Side chain by side chain: a minibinder for an HD phosphohydrolase

The target is a metal-dependent HD superfamily phosphohydrolase from Undibacterium: MQSLSPDQMLELSACWDGLMQQLQADPVQAQSCRDWLYQHYVQPERHYHQFSHILALLRYARQYRDHLANPLVVDAAIWFHDVIYDTRAKDNEAQSALQAAYWLKQFGTDAAIIDAVVACIVATAGHHVPENELAIPDLPLFLDFDLAILGQSAEVYQAYTQAIQAEYQWVPGMLYRAGRKKLLTQFLERPRLYFTDTFFELYEHSARRNIAHEIAQLTLFSWP

The starting design is a 64-residue minibinder with three helices: MPSEFRMIFEDFTNNPDARIDELRRELGLDPNSPRGRRIRRFIERELRIFKRAFDEFDRRHGYR

Predicted structure:
């Protein structure tokens, strides 16, 4: 079970309070939402999709704030995008988006902002930017934040893969490896993994190297 | 990412022969060898268990 340091928890709390102030959320509703989010993100079956993941994305949003047309949309999308997470479900991202819409409506948030947040969260299902839609300006960068883990050091990437495997421990090992390999192979078939030039330059090469290395490891495993 | 895994596993349960053939090719297995036959039976059993687990989850959550 992963725990954040006291300083990391303080950082998360400050980010939440800042978001609630920007949304002009009623303090009682803001606290209810925080408690509800906490209940979900600390579920014991979460090994990657927990608050450490949320903090990592919030840190990217802060670092790249000057590249964001509407940081409010991105911050809200980050907090909610994995709140509903069950490895057996086929609509986690849609359900997370519905919860984001519910809470943002309780806060009195403008409908255009709610729609943008929902669109960002739904896009994490496949990490695609809609072709024929009114572009959500920050969607490419938001999706790149979510995929930044792929481009980290070999050590960080391996810890991520072990955490994902732990979340799927109910799946027989052979079938997990086959599914993981198929997912990663589909990623490598894309012309590019990262949508922005910034994240492409930072991480595209290392992400493809990490994924190829994992696929090779998944292929060499001996079956009983 | 989580829903993509579910879709991949759902495809496995809906196309078991194709998936078994793919796995055997990846492992370099002779399909008529004793090891090839054991692995085929193992995969078939695991996919049936998978399908029942997904069907039960979908039933409890109102999916079809």
């Amino acid at each position: 079970m992963q725990s954040l340091s006291p300083d990391q928890m303080l950082e998360l709390s400050a980010c939440w309070d800042g978001l609630m102030q920007q949304l002009q959320a009623d303090p009682v509703q803001a606290q209810s939402c925080r408690d509800w989010l906490y209940q979900h993100y600390v579920q014991p079956e979460r090994h990657y999709h927990q608050f450490s993941h949320i903090l990592a994305l919030l840190r990217y949003a802060r670092q790249y704030r000057d590249h964001l047309a509407n940081p409010l949309v991105v911050d809200a999308a980050i907090w909610f995008h994995d709140v509903i997470y069950d490895t057996r479900a086929k609509d986690n991202e849609a359900q997370s988006a519905l919860q984001a819409a519910y809470w943002l409506k309780q806060f009195g948030t403008d409908a255009a902002i709610i729609d943008a947040v929902v669109a960002c969260i739904v896009a994490t299902a496949g990490h695609h930017v809609p072709e024929n839609e009114l572009a959500i300006p920050d969607l490419p960068l938001f999706l790149d934040f979510d995929l930044a883990i792929l481009g980290q050091s070999a050590e960080v990437y391996q810890a991520y893969t072990q955490a994902i495997q732990a979340e799927y421990q109910w799946v027989p090992g052979m079938l997990y490896r086959a599914g993981r390999k198929k997912l990663l192979t589909q990623f490598l078939e894309r012309p590019r993994l990262y949508f922005t030039d910034t994240f492409f330059e930072l991480y595209e090469h290392s992400a493809r190297r990490n994924i190829a290395h994992e696929i090779a490891q998944l292929t060499l495993f001996s079956w009983p | 990412m989580p829903s993509e895994f579910r879709m991949i596993f759902e495809d496995f349960t809906n196309n078991p022969d194709a998936r078994i053939d793919e796995l055997r090719r990846e492992l370099g297995l002779d399909p008529n060898s004793p090891r090839g036959r054991r692995i085929r039976r193992f995969i078939e059993r695991e996919l049936r268990i998978f399908k029942r687990a997904f069907d039960e989850f979908d039933r409890r959550h109102g999916y079809r």

The site centres on the target's Y168 to L183, a partly helical stretch where hydrophobic W170, V171, M174 and L175 lie near charged K181 and K182. It also takes in a more polar segment from Y85 to E93, and W223 near the chain's end. The binder's first and third helices supply most of the contacts. Below, residues numbered up to 64 are the binder's, and higher numbers are the target's.

All structures and binding outcomes here are computed predictions, and none comes from an experiment. Each variant is built on and compared with the working design, meaning the best so far.

Q: What does F12K+E26F do in the first and second helices?

A: The modelled interface deteriorates sharply, and the pair is dropped. F12 had rested against the target's A178, G179 and K182, while E26 formed a salt bridge with K181. The variant cannot be placed reliably, so its contacts are unknown. A lysine may be unwelcome on a hydrophobic patch beside K182, but the salt bridge is removed too, and this variant cannot separate the effects.

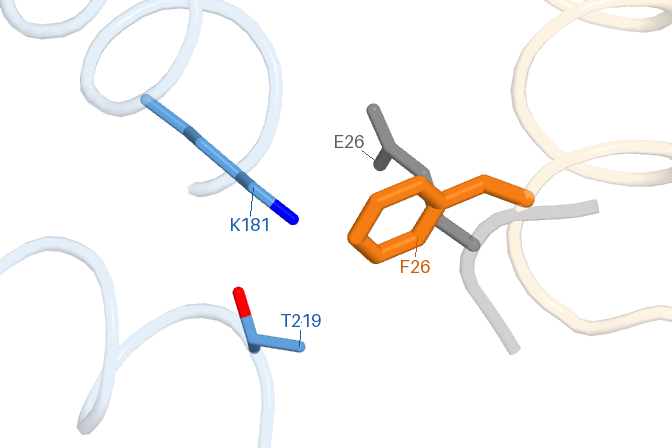
E26F is overlaid on the earlier design's pose, with the old side chain gray, the new one orange and target residues K181 and T219 blue. In every panel, a dashed line is a polar contact in that particular model; some don't hold up in repeat predictions, and the text doesn't count them.

Q: How does R64Q fare at the binder's C-terminus?

A: The prediction is essentially unchanged, so R64 stays. Neither arginine nor glutamine makes lasting contact with the target, which probably explains why the charge matters so little.

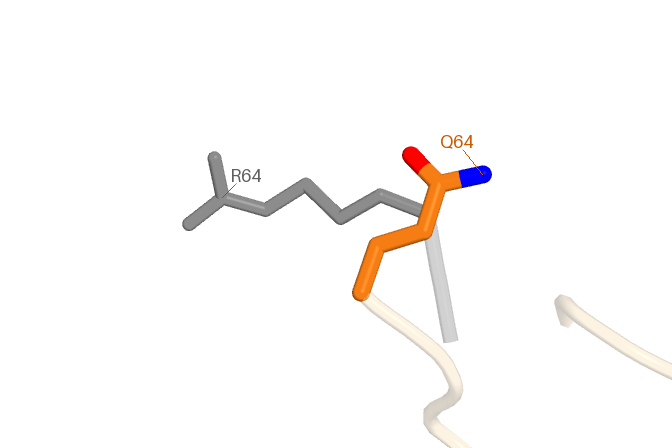
R64Q is shown with no target residue near enough to draw.

Q: What happens with I39F in the third helix?

A: It comes out far ahead in the prediction and joins the working design. I39 touched the target's W223, and F39 reaches both W223 and M174. The surrounding contacts shift: the binder's L29 and F42 pick up W223, L23 and I43 lose it, and L27 meets the target's S222. The larger aromatic side chain plausibly makes a better seat for the tryptophan ring.

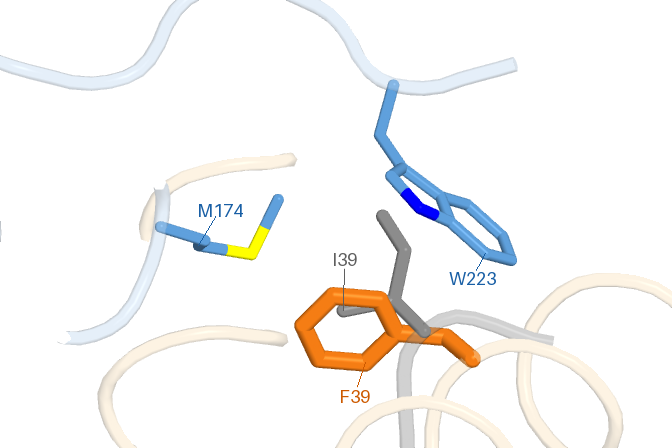
I39F is shown with target residues M174 and W223.

Q: What about R64Y, which ends the chain with a ring?

A: It scores level with the working design and is not kept. R64 only grazes the target's K90, and tyrosine finds no stable partner. As with glutamine, the position seems too peripheral to matter.

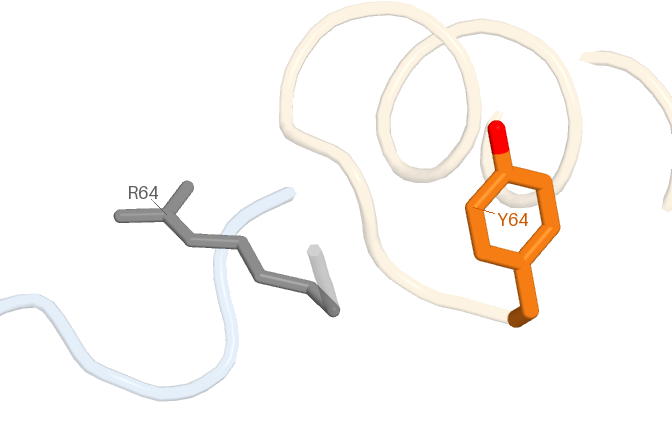
R64Y is shown with the old binder overlaid on the new pose and no target residue within drawing range.

Q: What is the effect of F50L in the third helix?

A: The predicted effect is strongly positive, and L50 is carried forward. Phenylalanine lay against the target's W170, V171, P172 and L175, and leucine keeps all but P172. Elsewhere, the binder's S3 stops packing against K90, and L29 against W223. These losses do not explain the gain, though a smaller, more adaptable side chain may fit this hydrophobic surface with less strain.

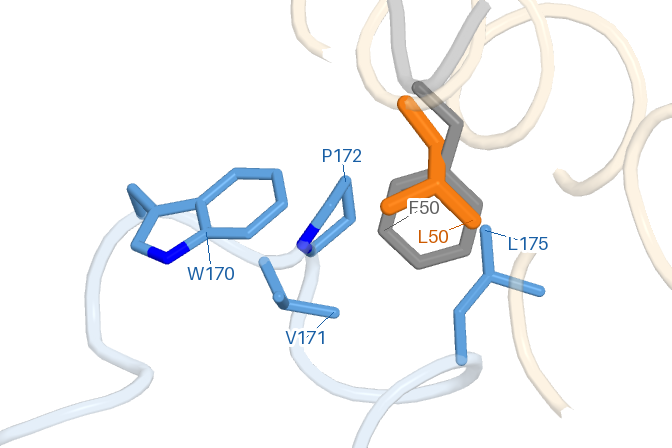
F50L appears beside target residues W170, V171, P172 and L175.

Q: How does the third helix take R38E+F57N?

A: The modelled interface holds steady, and neither substitution is adopted. E38 stays against the target's W223 but lacks arginine's hydrogen bond to the P224 backbone. N57 still touches R88 and A89, and replaces phenylalanine's packing against D86 with a hydrogen bond. That polar target loop may accept either kind of partner.

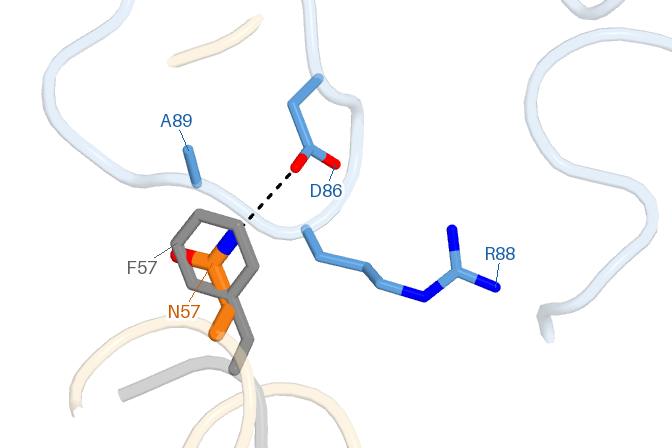
F57N is shown with target residues D86, R88 and A89.

Q: What does M1Y do at the binder's N-terminus?

A: It is expected neither to help nor to hurt, so M1 remains. Tyrosine keeps methionine's contacts with the target's L183 and F187 and adds H127 and L147. The binder's P2 gains N92 and L29 regains W223, while F5 loses Y176. A wider footprint does not necessarily mean a better prediction.

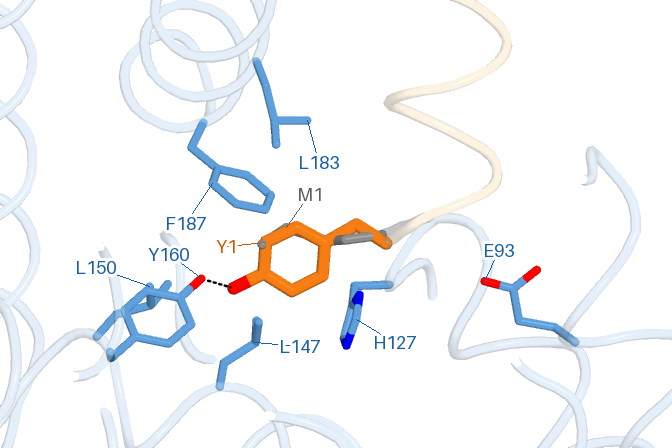
M1Y is shown among target residues including H127, L147, L183 and F187.

Q: Where does R38Q+I43V, another third-helix pair, land?

A: It ties with the working design in the prediction and is set aside. Q38 keeps the target's W223 but loses the hydrogen bond to P224. I43 sat against M174, whereas the shorter valine only brushes M174 and L175. Renewed packing of the binder's S3 against K90, and of L50 against P172, may offset these losses.

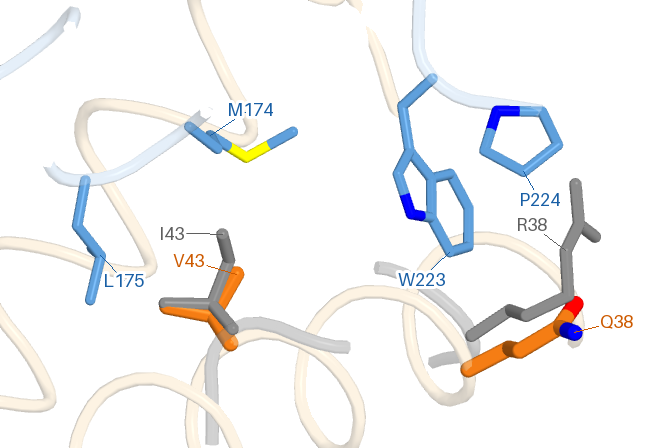
R38Q+I43V is shown with target residues M174, L175, W223 and P224.

Q: What comes of M1I+E26M?

A: The predicted effect is neutral, and the working design stands. Isoleucine covers the target's L183 and F187 as methionine did. M26 gives up the K181 salt bridge and leans on F221, while the binder's L29 gains W223 and L27 loses L220. The bridge therefore looks replaceable, which casts suspicion on F12K in the earlier pair, although phenylalanine at 26 could have caused its own trouble.

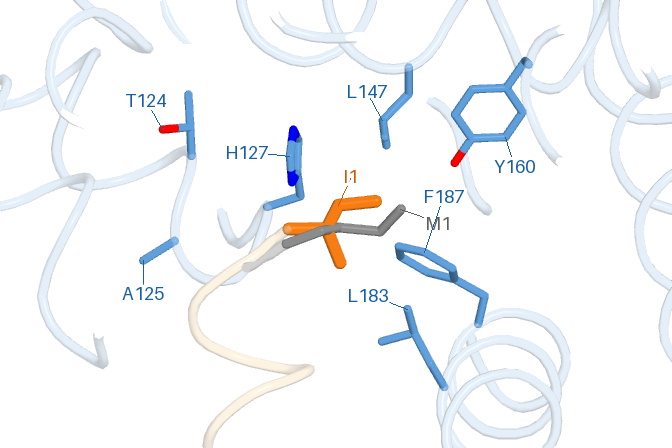
M1I is shown among target residues including H127, L183 and F187.

Q: How does E10D, a shorter acid in the first helix, compare?

A: The prediction hardly moves, and E10 is retained. Glutamate is only just within reach of the target's K90, and aspartate has no consistent contact. The binder's I8 also slips off G179. There was apparently little to lose.

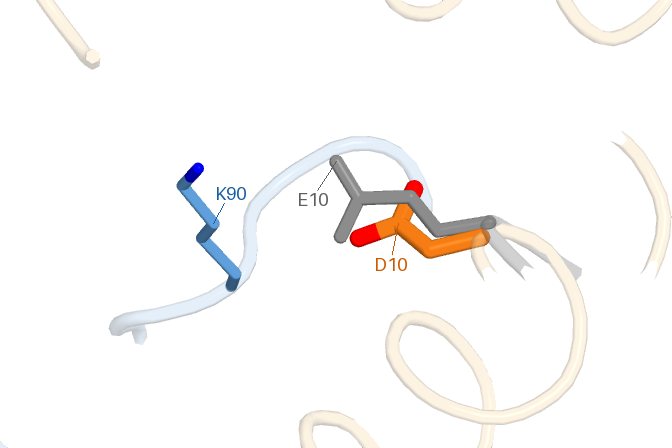
E10D is shown with target residue K90.

Q: What does I8H+L29F do in the first helix and the loop after the second?

A: It scores below the working design and is discarded. I8 lay against the target's G179, K182 and L183, and histidine loses G179 while adding a hydrogen bond to Q186. F29 settles against W223, which leucine only skimmed, but the binder's L27 and R35 lose their packing there. A polar ring may suit the L183 surface poorly, or F29 may displace its neighbours. Either substitution could be responsible.

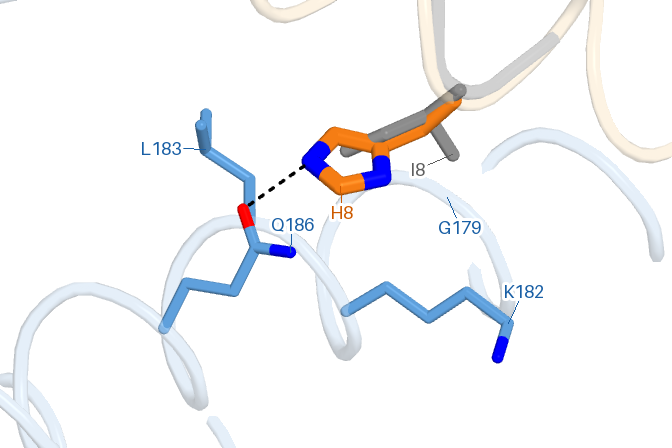
I8H appears with target residues G179, K182, L183 and Q186.

Q: What happens when A53E adds a charge to the third helix?

A: The modelled interface is about as good as before, so A53 stays. Glutamate preserves alanine's contact with the target's W170 and forms a salt bridge with R88. The binder's L23 also reaches A178, and E46 hydrogen-bonds to the L175 backbone. Surface salt bridges often barely repay the cost of shedding water, which may be the case here.

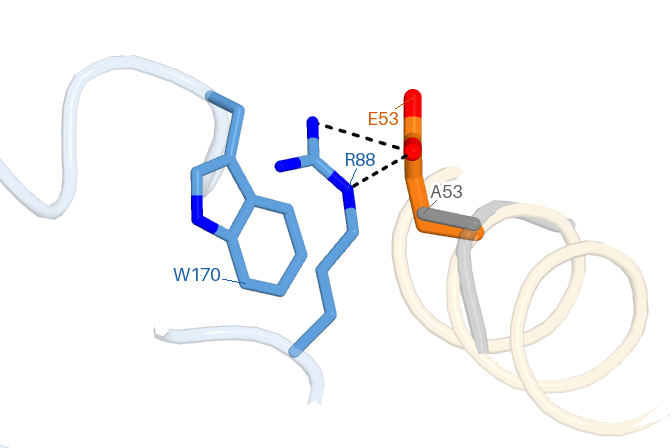
A53E is shown with target residues R88 and W170.

Q: How does F39Y+Y63Q fare in the third helix and tail?

A: It comes out even in the prediction and is not taken up. Y39 holds the target's W223, as F39 does, and also touches M174, consistent with an aromatic ring suiting this position. Q63 loses tyrosine's contacts with A89, K90 and D91, including the hydrogen bond to D91. Those may be dispensable, or balanced by new hydrogen bonds from the binder's E46 to the backbone of M174 and L175.

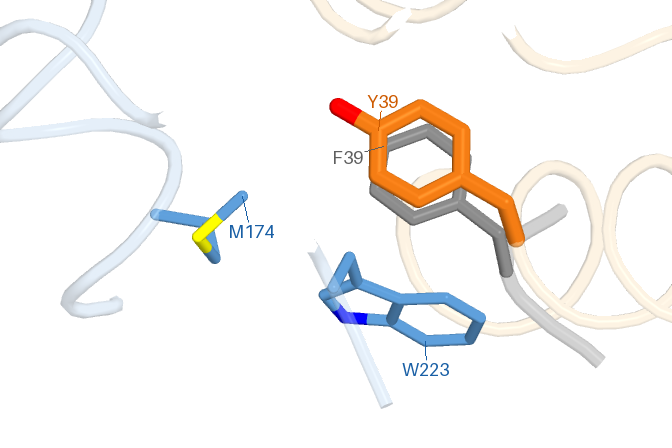
F39Y is shown beside target residues M174 and W223.

Q: What is the effect of R35I, early in the third helix?

A: No real change is predicted, and R35 remains. Isoleucine still lies against the target's W223 but cannot make arginine's hydrogen bond to its backbone. The binder's R38 loses its bond to P224 as well. Packing seems to count for more than hydrogen bonding at this end of the target.

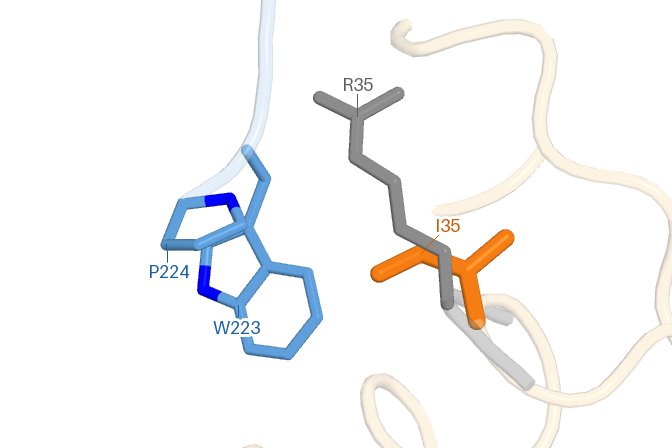
R35I is shown with target residues W223 and P224.

Q: What does F5M+F54L do in the first and third helices?

A: The modelled interface improves, and both substitutions enter the working design. M5 meets the same target residues as F5, namely Y168, Y176, G179, R180 and L183, and L54 stays against W170. The binder's P2 gains N92, while I8 and F9 lose G179. Such similar contacts offer no clear explanation. More flexible side chains may fit more comfortably, but neither substitution can be credited alone.

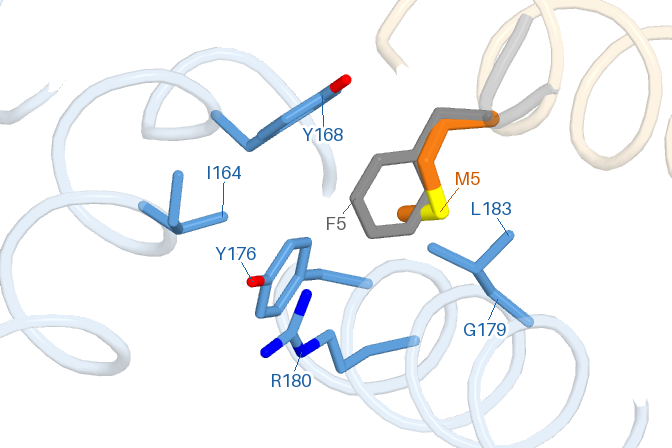
F5M is shown with target residues I164, Y168, Y176, G179, R180 and L183.

The best design overall carries F5M+I39F+F50L+F54L and comes out far ahead of the start in the prediction, with a confidently modelled interface. Its sequence is: MPSEMRMIFEDFTNNPDARIDELRRELGLDPNSPRGRRFRRFIERELRILKRALDEFDRRHGYR

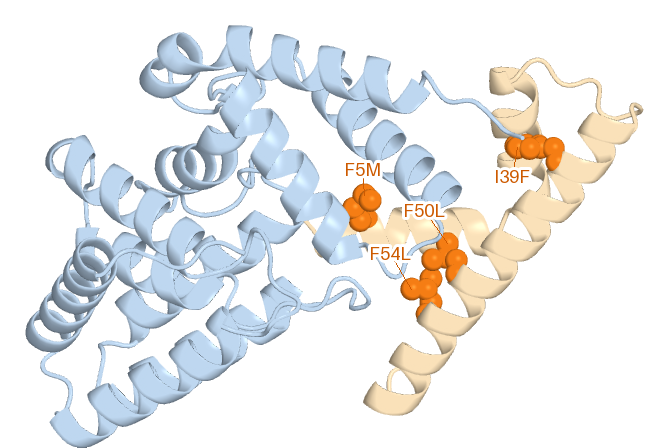
The whole complex is shown with the target pale blue, the binder pale orange and the side chains that differ from the start as orange spheres.

For this target, the predictions favor hydrophobic side chains sized to each patch. The clearest preferences are an aromatic ring at binder position 39, facing the target's W223, and leucine over phenylalanine at 50, facing W170 and L175. Methionine at 5, among Y168, Y176 and L183, and leucine at 54, against W170, are favored as a pair. The binder's I8 and F12 line the target helix and look best left hydrophobic, although each was changed only alongside another residue. F9, F42 and L47 also contribute modelled packing but were never varied.

The predictions give little reason to pursue extra contacts at the binder's termini, a salt bridge to R88 or hydrogen bonds to the target's tail. With the caution that paired substitutions require, they argue against a positive charge at binder position 12, a polar ring at 8, and added bulk at 26 or 29 that might disturb the packing near the target's W223.